# Tuning a minibinder against Drosophila grimshawi GH12721

The binder covers a patch of GH12721 where several helices and their adjoining loops come together. It is a largely polar surface, with positively charged lysines and arginines set among tyrosines and isoleucines.

The target sequence, possibly one domain of the protein: MGNEYRIAKNVVLTRNSKEQFSKIKILNWVNETLESNLSRIKDLCTGAAYCNLMDILFPNLIQMRNVKFMGNQKIDYIKNFKLLQQGFNKLQVNVSFDIQELIKGNYRENYQFANWFKVFYDRNFESICKNYCAKKARGYQEIGMAISN

The starting design, a 92-residue minibinder: QLENLSKEELAEMILFILGNVDSVEDKEELKKKLKEKFSKKQLKRFYERYEKNEITEEMFDEMQKLAEKNIDGLVELAEKIADADDEELLKQ

Folding the sequences together gives this model.
Amino acid sequence: MGNEYRIAKNVVLTRNSKEQFSKIKILNWVNETLESNLSRIKDLCTGAAYCNLMDILFPNLIQMRNVKFMGNQKIDYIKNFKLLQQGFNKLQVNVSFDIQELIKGNYRENYQFANWFKVFYDRNFESICKNYCAKKARGYQEIGMAISN
Amino acid sequence: QLENLSKEELAEMILFILGNVDSVEDKEELKKKLKEKFSKKQLKRFYERYEKNEITEEMFDEMQKLAEKNIDGLVELAEKIADADDEELLKQ
Repeated sequence: MGNEYRIAKNVVLTRNSKEQFSKIKILNWVNETLESNLSRIKDLCTGAAYCNLMDILFPNLIQMRNVKFMGNQKIDYIKNFKLLQQGFNKLQVNVSFDIQELIKGNYRENYQFANWFKVFYDRNFESICKNYCAKKARGYQEIGMAISN
Repeated sequence: QLENLSKEELAEMILFILGNVDSVEDKEELKKKLKEKFSKKQLKRFYERYEKNEITEEMFDEMQKLAEKNIDGLVELAEKIADADDEELLKQ
């Protein structure tokens, strides 16, 4: 169970941390990596993109068939973030995020989490991850955009 | 908590917030202009609006467009955000 995954590298960002990516860099990275068409940081508030990105880093960590890639209700977003949270727990990655605040789509929370996740992704990405097809792993579903508040 | 922060500390916090736009290459110059052009009250209000999620993604997109011109345009928009009425800000 916990032994079947390579060891994840934790990330802690503070006010003094200099690893900060612009909105455009984050969105380009997500869209290039997942072959998606997200246009806003708020589109990450569905949680689905993060689940797909985690499956690149740690295949079979998240049950991808349970991810709501085209969900358009807050309950779908909650399900996706709970899957993500369970994945972090299995890896013993110590990260705190507030699902209720993220699913609202507000810029501050979603940008801060996206930036943290990009740093986490970069520190955990290895050459073997390049053999992964993100679109196939999600059943060739599109990654849906977020509903506005 | 904000009442206890110096103007220098508030400017540094806003510099970090504004530093997530791609076109700001000279962050020390931005910090200097924030301290010169803003009162402590304005810096607190900008930060409060950020913390309350009152600065929308569209406003940050506009900041990026203005930053392409020069730091003064970015600072000017940040000042408008700090000084705006709550009703004006909600209208976007």

Every structure and outcome here comes from computation, not from a laboratory measurement. Each variant makes one substitution in the working design, the best so far, and is compared with it.

At the start, the binder's helix 1 and the following loop meet target Q20, S22 and Y111. Its helix 3 lies against target R108, and its helix 4 reaches target K23, I24, R40, I41, K42 and Y107.

## 1. Y50→Q

Y50→Q, in the binder's helix 3, is strongly disfavored by the calculation. The tyrosine rests against target R108, whereas the glutamine variant has no reliable placement. An aromatic ring offers arginine a broad, flat surface, which a flexible amide probably cannot replace.

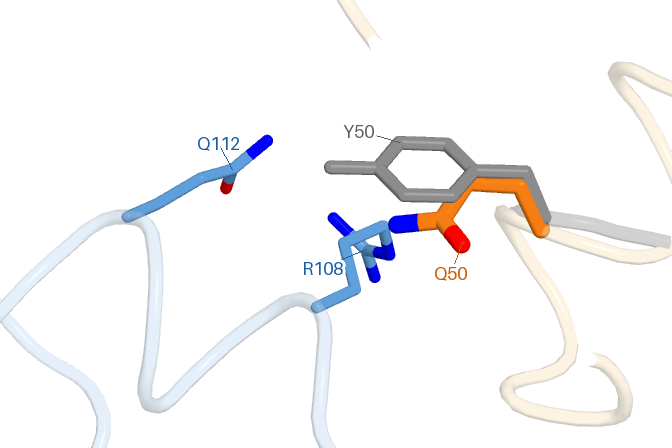
Y50→Q overlaid on the earlier pose near target R108 and Q112, with the old side chain gray, the new one orange and target residues blue. Here and below, any dashes link polar atoms that lie close in one sampled model; the description keeps to bonds found in a majority of the models.

## 2. E57→T

With E57→T in helix 4, predicted binding is sharply reduced. The glutamate forms a salt bridge with target K23, hydrogen-bonds to the backbone of target I41 and K42, and also touches R40 and Y107. Threonine is short and neutral, likely a poor fit for that network, and the binder's position becomes uncertain.

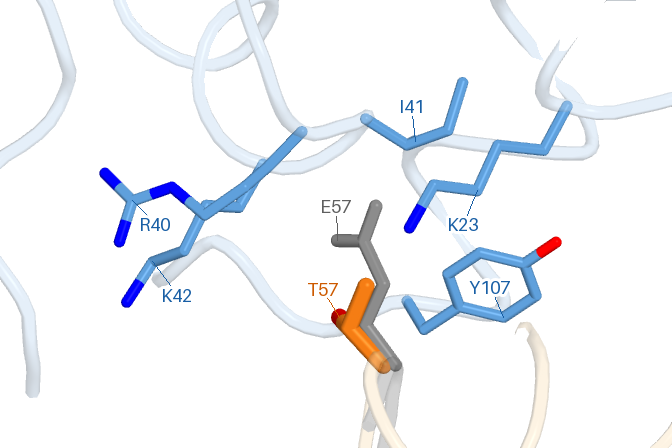
E57→T overlaid on the earlier pose, with target K23, R40, I41, K42 and Y107.

## 3. E57→N

The E57→N variant comes out far behind in the prediction, with no dependable pose. Asparagine can hydrogen-bond, but it offers neither a charge for target K23 nor glutamate's reach toward the target backbone.

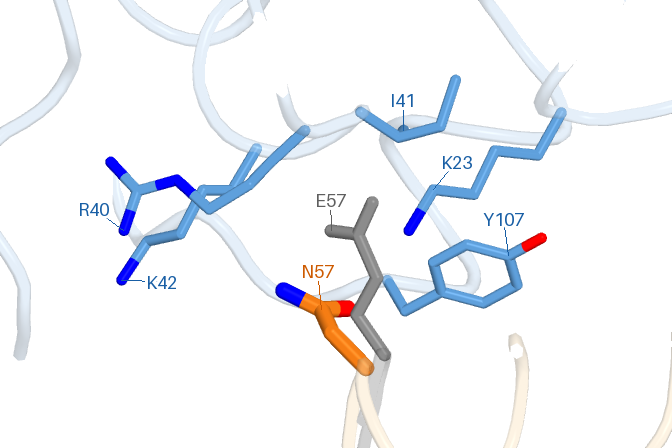
E57→N on the earlier pose, beside target K23, I41 and K42.

## 4. E57→K

The modelled interaction gets much weaker with E57→K, and no convincing complex emerges. Lysine is long, but it would bring positive charge close to target K23, R40 and K42, where repulsion is plausible.

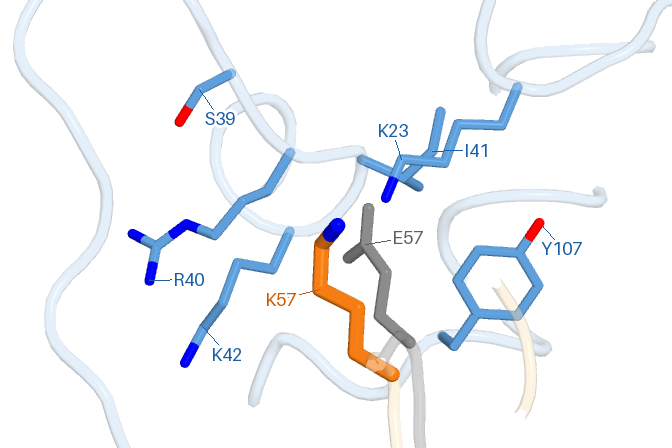
E57→K superimposed on the earlier pose among target K23, R40 and K42.

## 5. Y50→F

Y50→F is disfavored by the calculation. Phenylalanine keeps the kind of ring that lies against target R108 and lacks only the hydroxyl, yet its pose is uncertain. The penalty is smaller than glutamine's, suggesting that both ring and hydroxyl matter, though the contacts reveal no specific job for the hydroxyl.

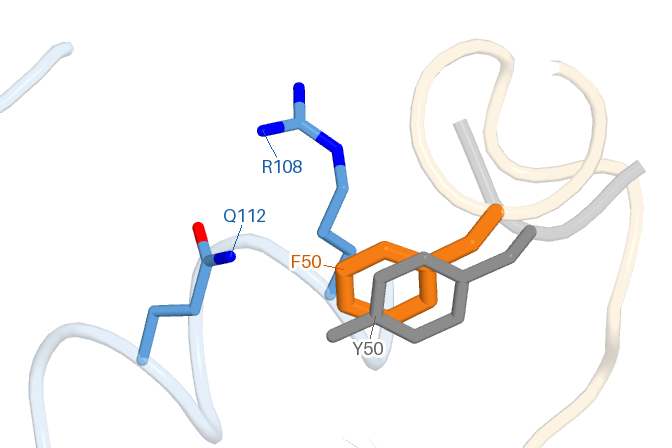
Y50→F near target R108 and Q112.

## 6. E57→Q

Predicted binding falls steeply with E57→Q, leaving the binder without a trustworthy placement. Glutamine nearly matches glutamate's shape but is neutral. That points to the charged carboxylate as the feature needed by target K23 and the backbone of I41 and K42.

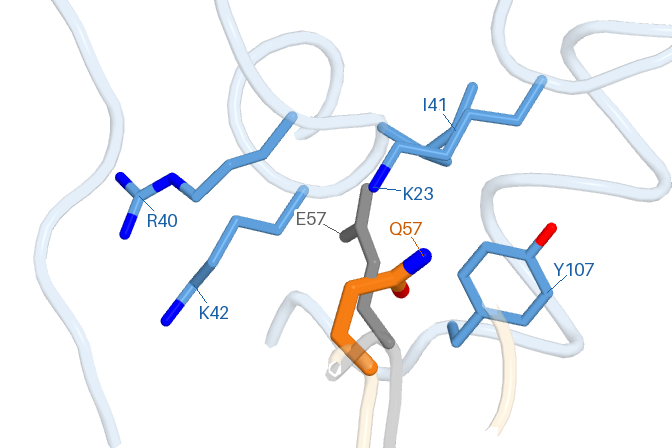
E57→Q placed on the earlier pose, with target K23, I41, K42 and Y107.

## 7. Q64→L

Q64→L, farther along helix 4, leaves predicted binding essentially unchanged. Leucine sits against target I24 just as glutamine does. A more hydrophobic partner for isoleucine brings no evident gain, and Q64 stays.

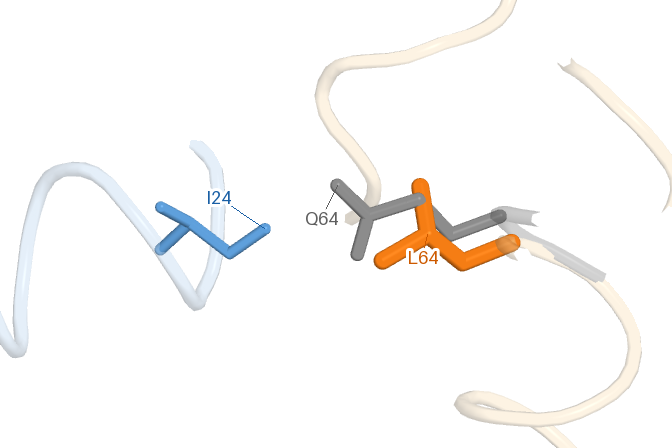
Q64→L beside target I24.

## 8. G19→R

G19→R, in helix 1, comes out ahead in the prediction. Glycine only grazes target Q20, while arginine packs against it, and the neighboring binder residue N20 gains contact with target Y107. The added surface may help, as may replacing a flexible glycine with a residue better suited to a helix. R19 joins the working design.

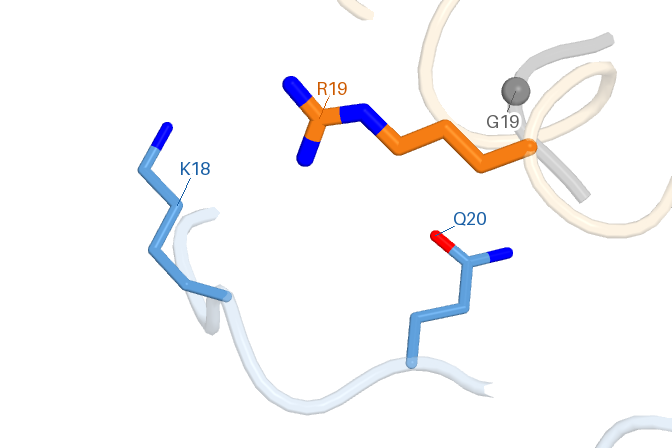
G19→R near target K18 and Q20.

## 9. F60→K

The calculation heavily disfavors F60→K in helix 4. Phenylalanine lies against target Y107, but with lysine the model cannot settle on a placement. Losing the contact between rings and adding positive charge to an already basic patch could both contribute.

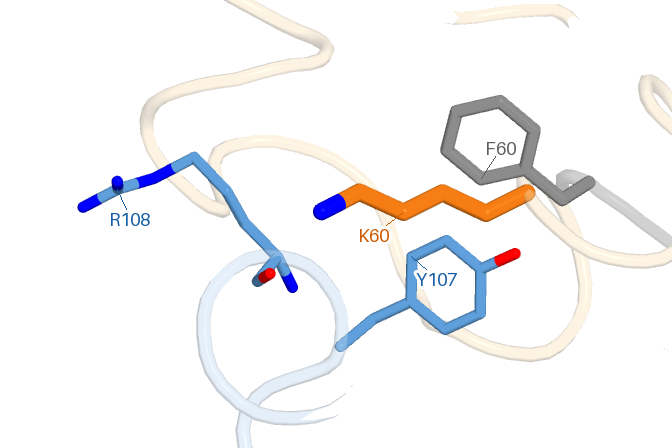
F60→K overlaid on the earlier pose near target Y107 and R108.

## 10. D22→T

With D22→T, in the loop after helix 1, the modelled interaction gets weaker. Aspartate hydrogen-bonds to target S22 and nestles against S22 and I24. Threonine keeps no consistent contact, and binder N20 also loses touch with target Y107. The carboxylate seems to help hold this stretch against the target.

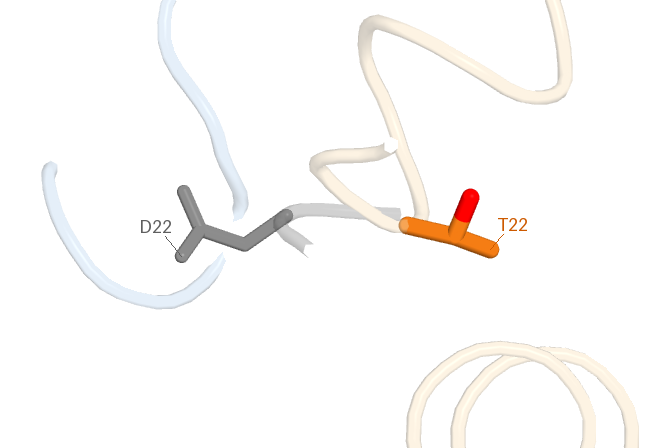
D22→T with the old binder overlaid on the new pose, where no target residue is near enough to be drawn.

## 11. Q64→D

Q64→D finishes about level in the prediction. The shorter aspartate only brushes target I24, where glutamine packs against it, so that contact apparently contributes little. The working design keeps Q64.

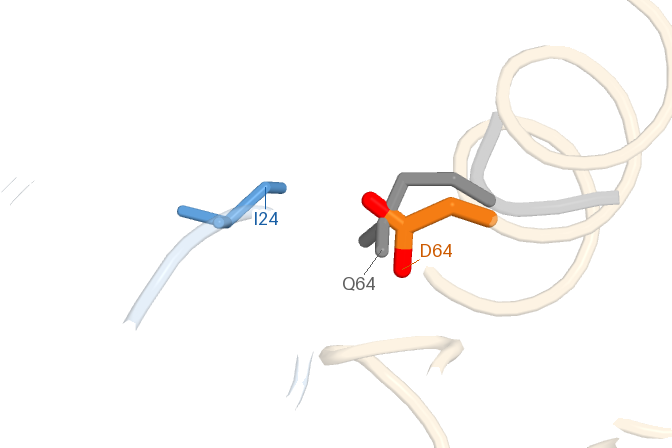
Q64→D next to target I24.

## 12. Y50→E

Predicted binding is greatly reduced by Y50→E, and the pose is unreliable. Glutamate could in principle pair with target R108, but binder E51 already makes that salt bridge in the starting design. A second acid seems no substitute for the tyrosine ring.

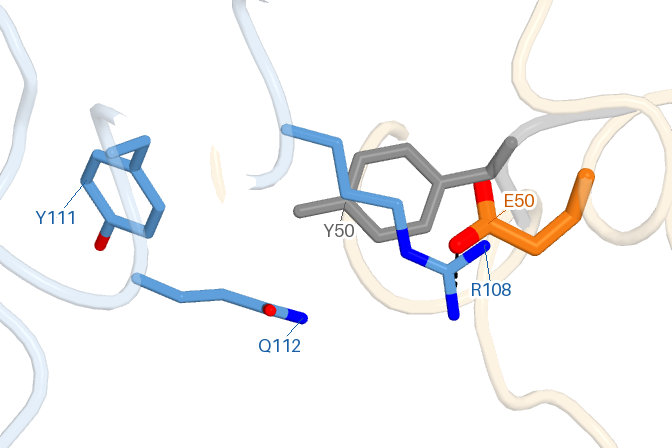
Y50→E near target R108, Y111 and Q112.

## 13. R19→M

R19→M is favored by the calculation and is carried forward. Arginine's packing against target Q20 gives way to glancing contacts with target Q20, F21, S22 and Y111. These do not clearly explain the gain. Positive charge is evidently unnecessary here, and a neutral, helix-friendly side chain may sit more comfortably beside this basic surface.

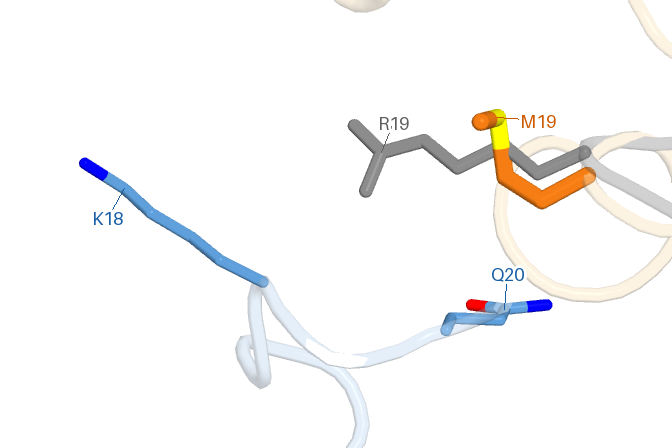
R19→M beside target K18 and Q20.

## 14. Q64→W

Q64→W comes out a long way behind in the prediction. Tryptophan contacts target K23 and Y107 instead of I24. Meanwhile binder F16 stops packing against target Q20, and binder N20 loses both its backbone hydrogen bond with target K23 and its packing against Y107. Since leucine and aspartate are tolerated, bulk is the likely problem: the large ring seems to displace helix 1.

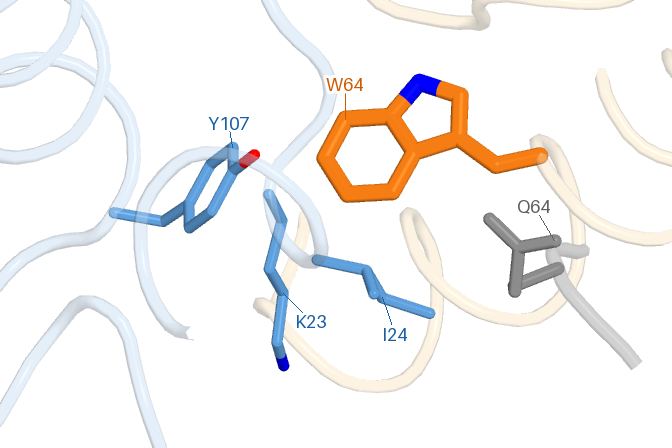
Q64→W with target K23, I24 and Y107.

## 15. E57→D

The modelled interaction weakens drastically with E57→D, and no credible pose is found. Aspartate keeps the negative charge but is one methylene shorter. Bridging target K23 and the backbone of I41 and K42 appears to take the right length as well as the right charge.

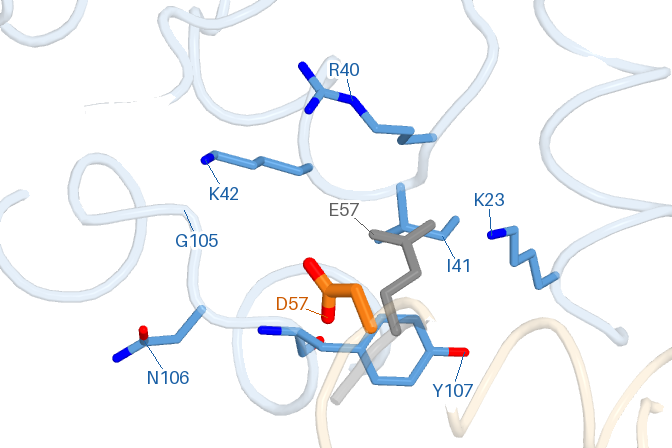
E57→D overlaid on the earlier pose, with target K23, I41, K42 and Y107.

## 16. N20→Q

Predicted binding is improved by N20→Q in helix 1, and the working design adopts it. Both residues make a backbone-to-backbone hydrogen bond with target K23, hydrogen-bond to target Y107, and lie against Y107 and Y111. The unchanged contacts leave the gain unexplained, though glutamine's extra reach or greater helix preference could help.

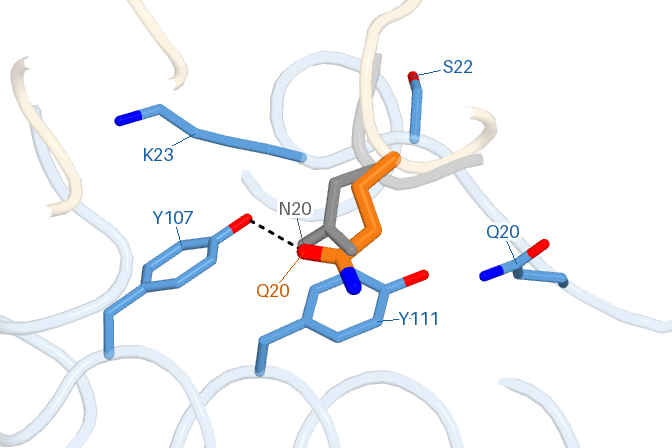
N20→Q among target Q20, S22, K23, Y107 and Y111.

## 17. E57→Y

E57→Y is strongly disfavored in the prediction, which cannot place the binder with confidence. Tyrosine removes the charge that pairs with target K23 and probably crowds the space beside the target backbone.

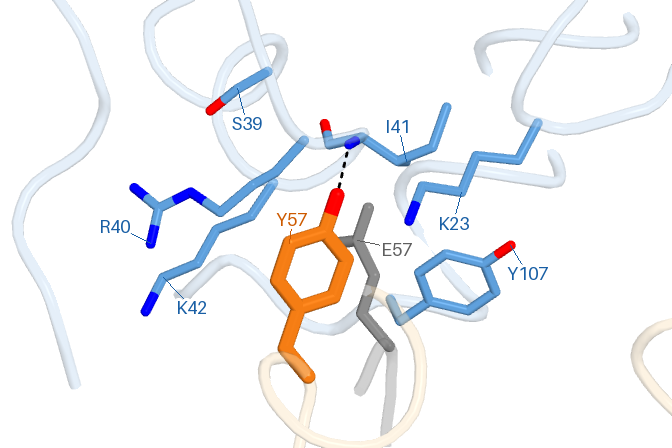
E57→Y with target K23, R40, I41, K42 and Y107.

## 18. Q20→M

Q20→M in the binder makes the modelled interaction far weaker. Methionine retains the backbone bond with target K23 and the packing against Y107 and Y111, but loses the hydrogen bond to Y107. Binder D22 also stops packing against target K25. Asparagine and glutamine both make the bond to Y107, so the amide appears to matter.

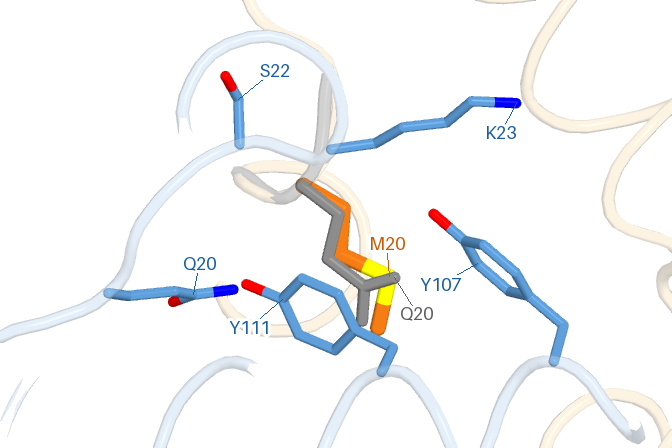
Binder Q20→M among target K23, Y107 and Y111.

## The final design

The best design overall: QLENLSKEELAEMILFILMQVDSVEDKEELKKKLKEKFSKKQLKRFYERYEKNEITEEMFDEMQKLAEKNIDGLVELAEKIADADDEELLKQ

It differs from the start by G19→M, reached through arginine, and N20→Q. It comes out far ahead of the starting design in the prediction, with a confidently modelled interface.

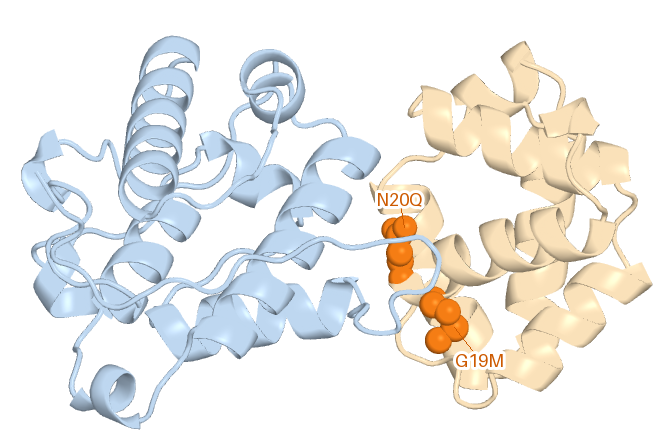
The final complex, with the target pale blue, the binder pale orange and the side chains that differ from the start as orange spheres.

## What this target wants

The predictions favor glutamate at binder position 57, with the charge and reach to engage target K23 and the backbone of I41 and K42. Every replacement tried there, even aspartate or glutamine, sharply reduces predicted binding. They also favor aromatic rings at two sites: tyrosine at 50 against target R108, and phenylalanine at 60 against target Y107.

In helix 1, the calculation prefers methionine at 19 and an amide at 20, with glutamine ahead of asparagine, to hydrogen-bond with target Y107. In the following loop it favors aspartate at 22, which in the final model bonds to target S22 and forms a salt bridge with K25. Binder F16, E51, N53 and D61 also make contacts, but their importance is untested.

Position 64 tolerates glutamine, leucine or aspartate. The predictions argue against a bulky ring there, against lysine at 57 or 60, and against trading the hydrogen-bonding amide at 20 for a hydrophobic side chain.